# Fitting a Minibinder to a Sphingomonadaceae Cupin

A tyrosine on a β-strand sits at the heart of this site on a cupin from Sphingomonadaceae, its ring offering a surface for packing and its hydroxyl a partner for hydrogen bonds. A helical, 84-residue minibinder meets it and the surrounding strands and loops. All structures and binding outcomes here are computed predictions, not measurements.

Target sequence: MQTYDAASLQGPVDWSGPTLPAIAGAAVKLRWINSPFRWHRNTGAEVFCVLDGEVDMHVRTGPSAKANVVRLGRGQLMLIEDGEEHVAYPLGEARILVIENEDSE

Starting binder: QDLDNPDELLNAFKRLFRYVMREARKNDSGKMKEAKELLYEANDVYSELMEAAEKAGSDKPWEVNPEAFEEFKSLIKKAMAVLQ

Modelled complex:
Amino acid sequence: MQTYDAASLQGPVDWSGPTLPAIAGAAVKLRWINSPFRWHRNTGAEVFCVLDGEVDMHVRTGPSAKANVVRLGRGQLMLIEDGEEHVAYPLGEARILVIENEDSE
Amino acid sequence: QDLDNPDELLNAFKRLFRYVMREARKNDSGKMKEAKELLYEANDVYSELMEAAEKAGSDKPWEVNPEAFEEFKSLIKKAMAVLQ
Repeated sequence: MQTYDAASLQGPVDWSGPTLPAIAGAAVKLRWINSPFRWHRNTGAEVFCVLDGEVDMHVRTGPSAKANVVRLGRGQLMLIEDGEEHVAYPLGEARILVIENEDSE
Repeated sequence: QDLDNPDELLNAFKRLFRYVMREARKNDSGKMKEAKELLYEANDVYSELMEAAEKAGSDKPWEVNPEAFEEFKSLIKKAMAVLQ
């Protein structure tokens, strides 16, 4: 068995942390984040779960569409649907769990 | 600081964004909220710049799309001015 403690996860690189073995083709990623990622679109759906800290999630249906902005805190998660573009804006340090297709980058 | 220098501008952007987001966790109103929203717009332009550079096979987005680079710089300067 393997155990992980999100609360103690710390750098040194933004968006770093362990990738757990895939379950039924879904990758499970634990990440420490302290800065945004660029707008991107995954193949398929993604679950973005905040384990510690706060994150402004921006989601849009395309580059010209107005983004919906949702603040996620500890214990909240978002289902980002296939074809939606998104960017996460952490408010300081945050620890997140991402579940997505194992072929996603 | 020389914000006409692309490396200094990117460093200023990254530092300012981390500062603003950390402070907005404490108090997401007033000048801090205004600066945060300007930096959201700057990151939208930055994403466009990086996409254009990738398509051109370049690591210098300011050369590939100078108009978008000037907009990016302007948004960062405006966010700095809000926080003075």

Each design is made from, and compared with, the parent sequence, meaning the best design so far.

## 1. Met50 to Lys

Problem: Would you keep or drop Met50 to Lys, in the binder's second helix?

Solution: Keep it; predicted binding improves, and this becomes the parent sequence. Met50 rests against the target's Arg38, whereas lysine finds no lasting partner. Binder Tyr46 also leaves Arg38, and binder Ser47 loses its hydrogen bond to the target's Trp39 backbone. Although binder Tyr40 gains packing against target Asp56, the contacts do not readily explain the improvement.

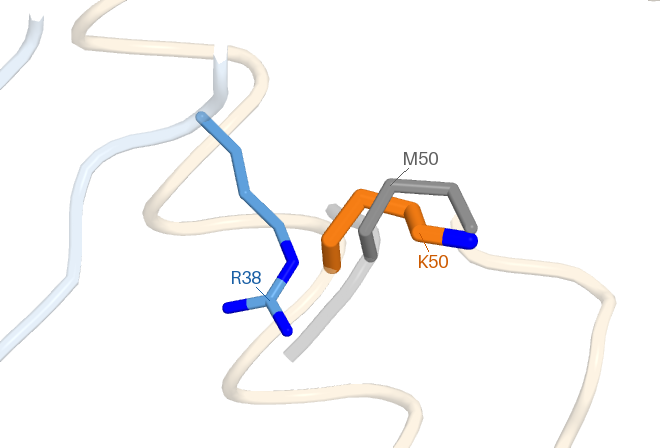
Met50 to Lys, with the old side chain gray, the new one orange and the target's Arg38 blue. Dashes in these pictures mark polar contacts in a single prediction; some don't hold up in repeat predictions, and the text doesn't count them.

## 2. Arg25 to Gln

Problem: Is Arg25 to Gln, in the binder's first helix, worth pursuing?

Solution: No, it is predicted to bind worse. Arginine lies against the target's Gly53 and Leu91 and hydrogen-bonds to the Glu93 backbone. Glutamine reaches only Leu91, packing there and bonding to its backbone. A shorter, polar side chain may cover this patch less well.

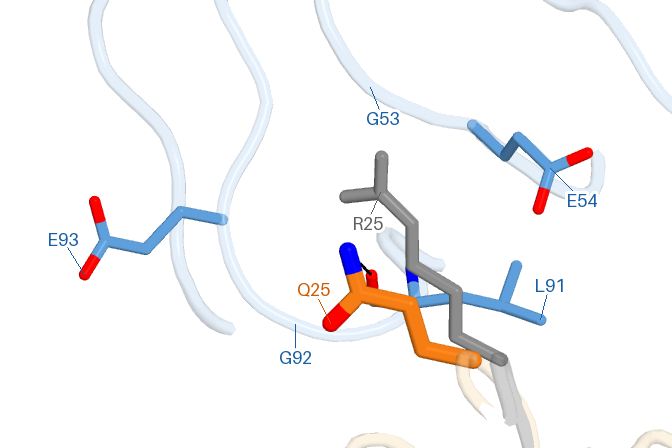
Arg25 to Gln, with target residues Gly53, Leu91 and Glu93.

## 3. Arg25 to Gln and Asp28 to Ser

Problem: What is the verdict on Arg25 to Gln plus Asp28 to Ser, in the adjoining binder loop?

Solution: Strongly detrimental to modelled binding. Gln25 touches the target's Leu91 and bonds to Glu54, while Ser28 gives up aspartate's salt bridge to target Arg71. The bridge from binder Lys36 to target Asp56 also disappears. Since Gln25 alone costs less, losing these charge pairs plausibly adds to the damage.

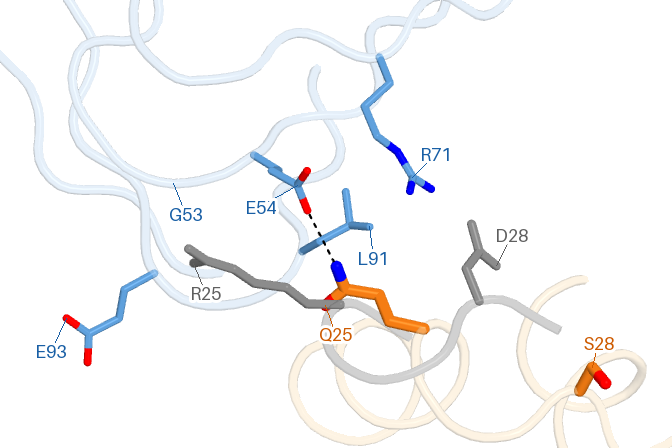
Arg25 to Gln and Asp28 to Ser, with target residues Glu54, Arg71 and Leu91.

## 4. Arg25 to Tyr

Problem: Would you keep the binder's Arg25 to Tyr substitution or drop it?

Solution: Drop it; predicted binding suffers badly. The binder cannot be placed reliably, so its new contacts are unknown. A rigid ring may not fit where flexible arginine lies along the target's Gly53 and Leu91.

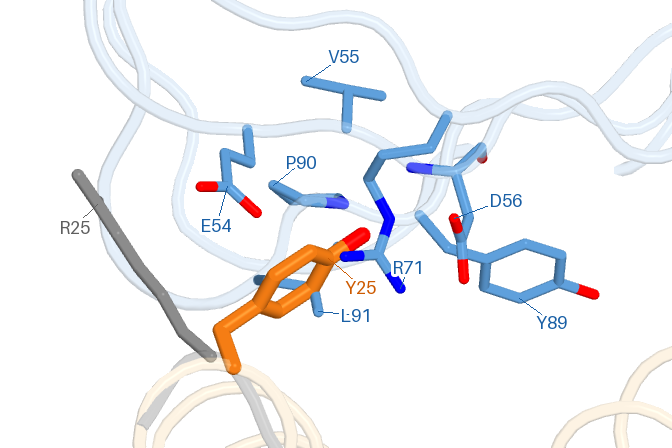
Arg25 to Tyr, overlaid on the parent's pose, with target residues Glu54, Arg71 and Leu91.

## 5. Arg18 to Met and Tyr40 to Asp

Problem: Is a binder with Arg18 to Met in helix one and Tyr40 to Asp in helix two worth pursuing?

Solution: No, it is expected to bind far worse, and its placement is uncertain. Arg18 only grazes the target's Asn34 and Ser35, but Tyr40 bonds to target Asp56 and packs against Asp56, His58 and Tyr89. Aspartate would probably sacrifice that packing and repel Asp56, though neither substitution is tested alone.

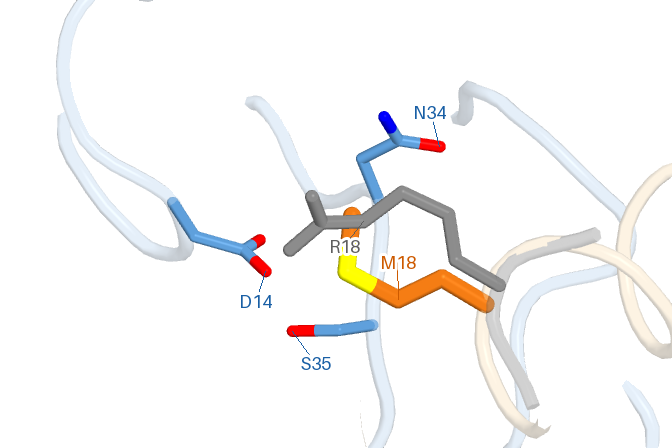
Arg18 to Met, overlaid on the parent's pose, with target residues Asp14, Asn34 and Ser35.

## 6. Arg25 to Leu and Ser47 to Ala

Problem: What is the verdict on Arg25 to Leu with Ser47 to Ala, in the binder's second helix?

Solution: Neutral in the prediction, so the parent sequence stays. Leu25 packs against the target's Glu54 and Leu91 without arginine's bond to Glu93, and Ala47 loses serine's contact with target Trp39. Unless the substitutions offset each other, position 25 may depend more on aliphatic packing than on charge.

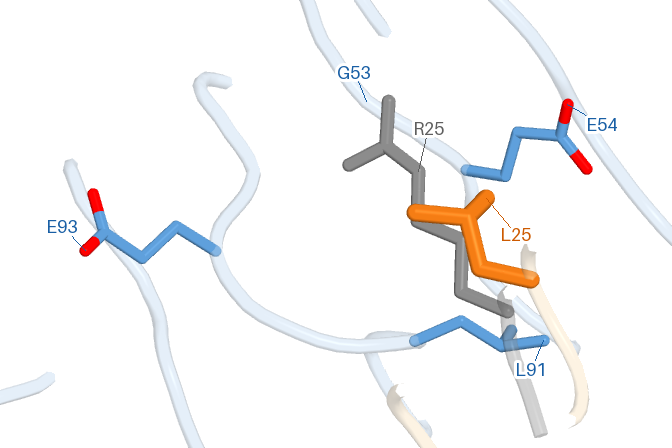
Arg25 to Leu, with target residues Gly53, Glu54, Leu91 and Glu93.

## 7. Asp28 to Arg and Asp44 to Glu

Problem: Would you keep or drop Asp28 to Arg with Asp44 to Glu, in the binder's second helix?

Solution: Drop it; computed binding falls sharply. Glu44 retains aspartate's hydrogen bond to target Trp39 and adds a salt bridge to Arg60. Arg28, however, loses the bridge to target Arg71, and binder Lys36 again parts from target Asp56. Reversing the loop's charge near Arg71 is the likelier cause, but the pair leaves this unproven.

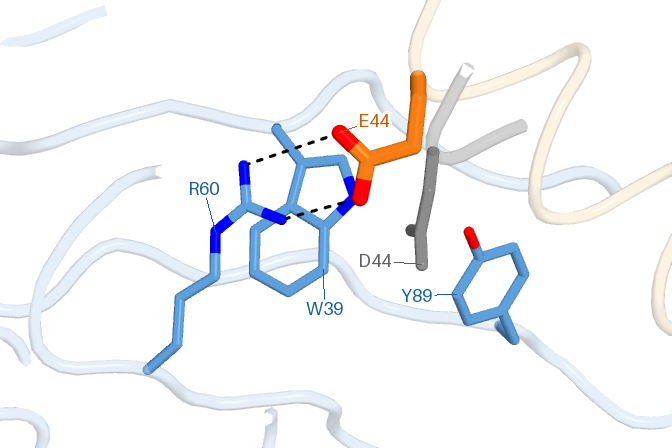
Asp44 to Glu, with target residues Trp39, Arg60 and Tyr89.

## 8. Met21 to Tyr and Tyr40 to Asp

Problem: Is Met21 to Tyr, in the binder's first helix, worth pursuing alongside Tyr40 to Asp?

Solution: No, predicted binding is much weaker, and no trustworthy arrangement emerges. Met21 normally nestles against the target's Tyr89, Pro90 and Leu91, where a ring may be too bulky. Asp40 also appears in design 5, making it a shared suspect.

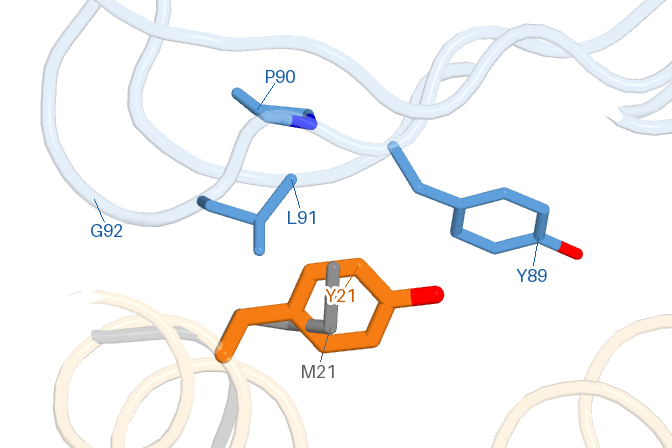
Met21 to Tyr, overlaid on the parent's pose, with target residues Tyr89, Pro90 and Leu91.

## 9. Phe17 to Tyr and Arg18 to Ser

Problem: What is the verdict on Phe17 to Tyr and Arg18 to Ser, neighbors in the binder's first helix?

Solution: Detrimental to predicted binding. Tyr17 meets the target's Pro36 and Tyr89 as phenylalanine does, while Ser18 loses arginine's faint contacts. Binder Tyr40 and Asp44 gain hydrogen bonds to Tyr89, but binder Met21 slips off target Tyr89 and Pro90. That lost packing may outweigh the new bonds, and either substitution could be responsible.

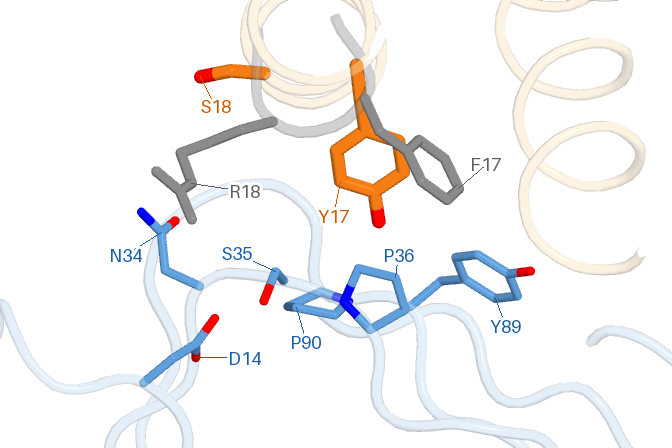
Phe17 to Tyr and Arg18 to Ser, with target residues Asn34, Pro36 and Tyr89.

## 10. Arg18 to Gln and Asp44 to Trp

Problem: Would you keep or drop a binder with Arg18 to Gln and Asp44 to Trp?

Solution: Either way; modelled binding hardly shifts, and the parent sequence stands. Gln18 bonds to the target's Asn34 backbone. Trp44 trades a hydrogen bond to target Trp39 for packing against Trp39, Arg60 and Val87. There seems to be room for a large ring here, without any evident net gain.

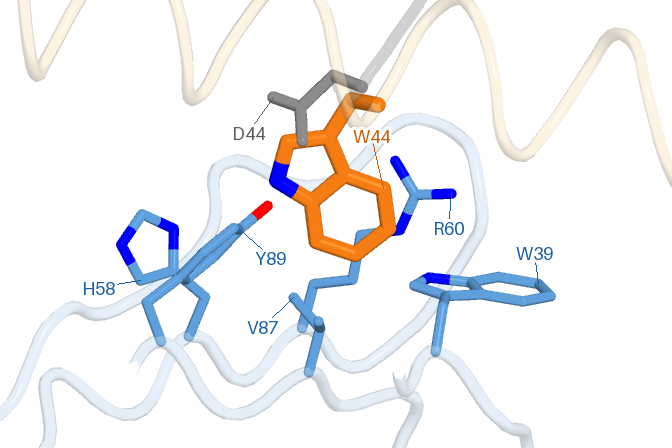
Asp44 to Trp, with target residues Trp39, Arg60 and Val87.

## 11. Ala24 to Lys and Glu48 to Lys

Problem: Is a binder with Ala24 to Lys in helix one and Glu48 to Lys in helix two worth pursuing?

Solution: No, it is predicted to bind far worse. Ala24 brushes the target's Leu91, whereas Lys24 brushes Arg71; Lys48 loses a slight touch on target Pro63. Despite new contacts elsewhere, binder Arg25 leaves Leu91 and binder Met21 leaves target Pro90. Added bulk and positive charge near Arg71 may unsettle the first helix, though the substitutions' effects cannot be separated.

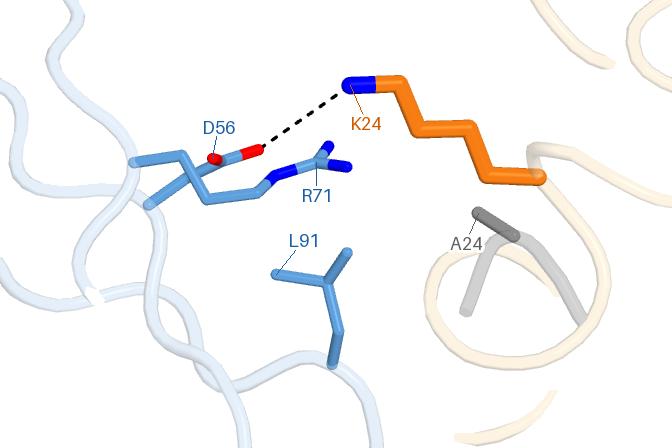
Ala24 to Lys, with target residues Asp56, Arg71 and Leu91.

## 12. Arg25 to Tyr and Asp28 to Pro

Problem: What is the verdict on a binder with Arg25 to Tyr and Asp28 to Pro?

Solution: Severely detrimental in the prediction, with no dependable binding geometry. Tyr25 alone is already very costly, so proline's share is unclear, although it cannot replace aspartate's salt bridge to target Arg71.

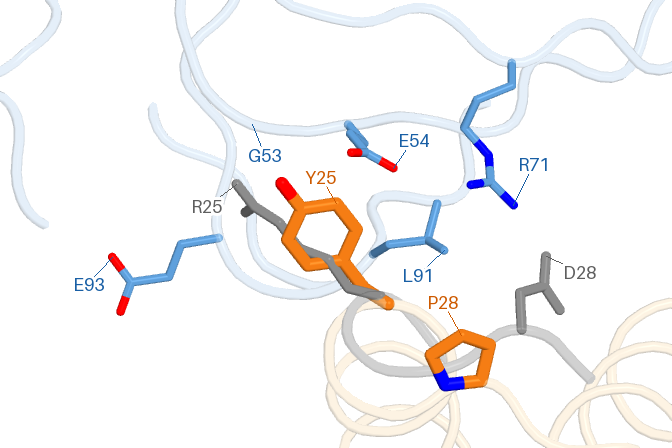
Arg25 to Tyr and Asp28 to Pro, overlaid on the parent's pose, with target residues Gly53, Arg71 and Leu91.

## 13. Phe17 to Met and Met80 to Glu

Problem: Would you keep or drop Phe17 to Met with Met80 to Glu, in the binder's third helix?

Solution: Keep it; expected binding improves, and both substitutions join the parent sequence. Met17 preserves phenylalanine's contacts with the target's Pro36 and Tyr89, and binder Asp44 gains packing against target Trp39. Flexible methionine may settle more comfortably than a ring. Position 80 has no stable target contact before or after, but could contribute indirectly.

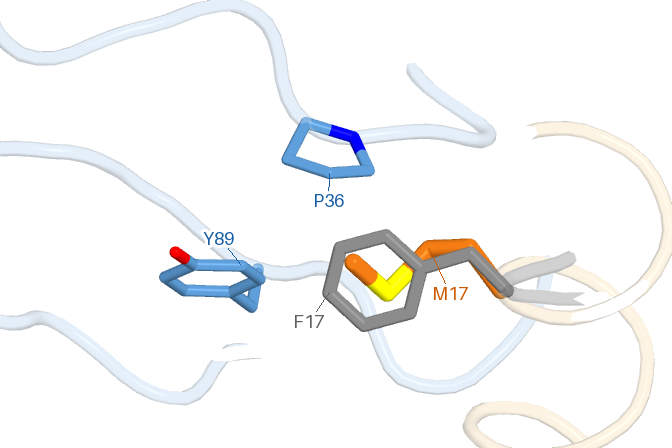
Phe17 to Met, with target residues Pro36 and Tyr89.

## 14. Tyr40 to Ile

Problem: Is the binder's Tyr40 to Ile substitution worth pursuing?

Solution: Not for binding, which is predicted to stay about the same, so Tyr40 remains. Isoleucine still packs against the target's His58 and Tyr89 but loses Asp56, suggesting that hydrophobic bulk matters more than the hydroxyl. Binder Asp28 also loses its bridge to target Arg71, so that pair may be dispensable or offset by new first-helix contacts.

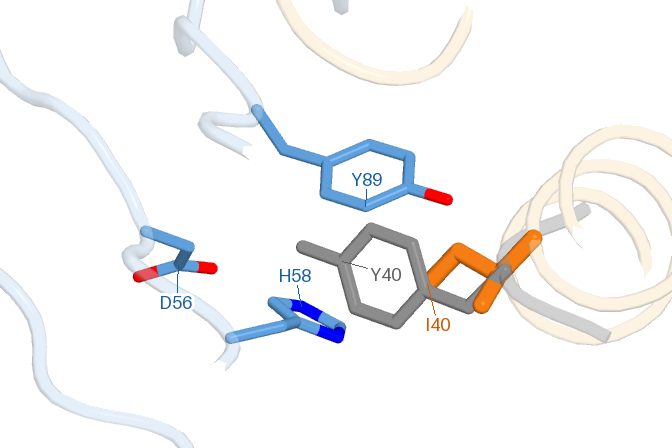
Tyr40 to Ile, with target residues Asp56, His58 and Tyr89.

## 15. Lys50 to Asp and Glu51 to Asp

Problem: What is the verdict on Lys50 to Asp and Glu51 to Asp, in the binder's second helix?

Solution: Beneficial for predicted binding, and both enter the parent sequence. Lys50 sits near the like charge of the target's Arg38, whereas Asp50 packs against it and forms a salt bridge. Turning repulsion into attraction is the probable explanation. Neither residue at position 51 holds a target contact, though an indirect effect remains possible.

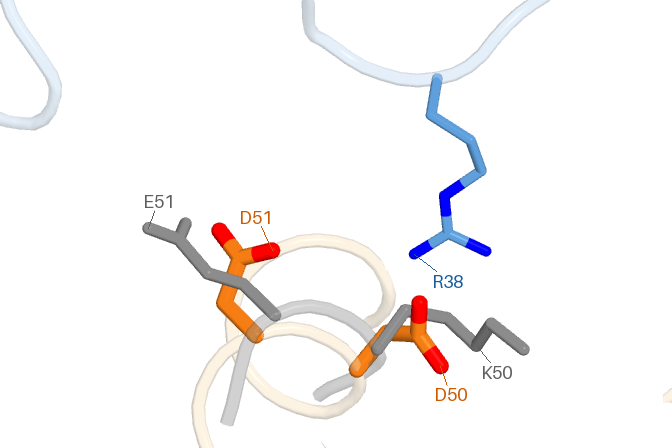
Lys50 to Asp and Glu51 to Asp, with target residue Arg38.

## 16. Arg18 to Gln and Tyr40 to Ile

Problem: Would you keep or drop a binder with Arg18 to Gln and Tyr40 to Ile?

Solution: Either way; computed binding is essentially level, and neither is carried forward. Gln18 rests against the target's Asn34, which arginine only skims. Ile40 again keeps target His58 and Tyr89 while releasing Asp56, consistent with design 14.

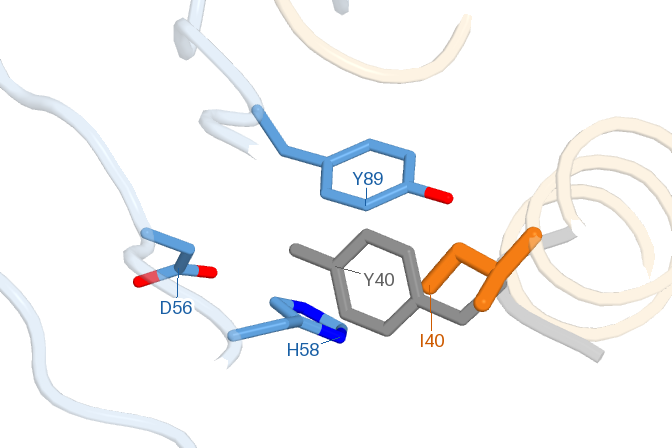
Tyr40 to Ile, shown with the target's Asp56, His58 and Tyr89.

## The resulting binder

Design 15 is the best overall, carrying Phe17 to Met, Met50 to Asp, Glu51 to Asp and Met80 to Glu. It is predicted to bind far better than the starting binder, with a confidently modelled interface.

Final binder: QDLDNPDELLNAFKRLMRYVMREARKNDSGKMKEAKELLYEANDVYSELDDAAEKAGSDKPWEVNPEAFEEFKSLIKKAEAVLQ

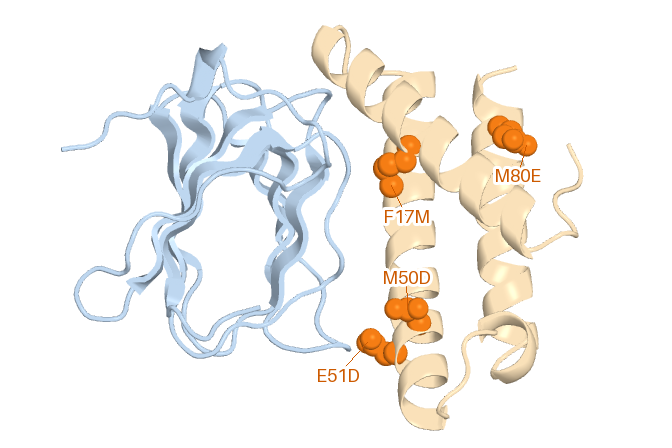
The whole final complex, with the target pale blue, the binder pale orange and side chains that differ from the start as orange spheres.

## What this target wants

The predictions favor hydrophobic packing around the target's Tyr89, supplied by methionines at binder positions 17 and 21 and tyrosine or isoleucine at 40. Binder Asn43, never varied, adds a hydrogen bond to Tyr89. Against target Leu91, binder position 25 suits arginine and apparently leucine, while positions 44 and 47, beside target Trp39, seem more tolerant.

Around this core, the predictions favor complementary charges: binder Asp50 with target Arg38, binder Lys36 with target Asp56 and, less certainly, binder Asp28 with target Arg71. They disfavor glutamine and especially tyrosine at binder position 25. On the evidence of paired substitutions, they also argue against replacing the binder's Asp28, placing aspartate at 40, combining Tyr17 with Ser18, or adding lysines at both 24 and 48.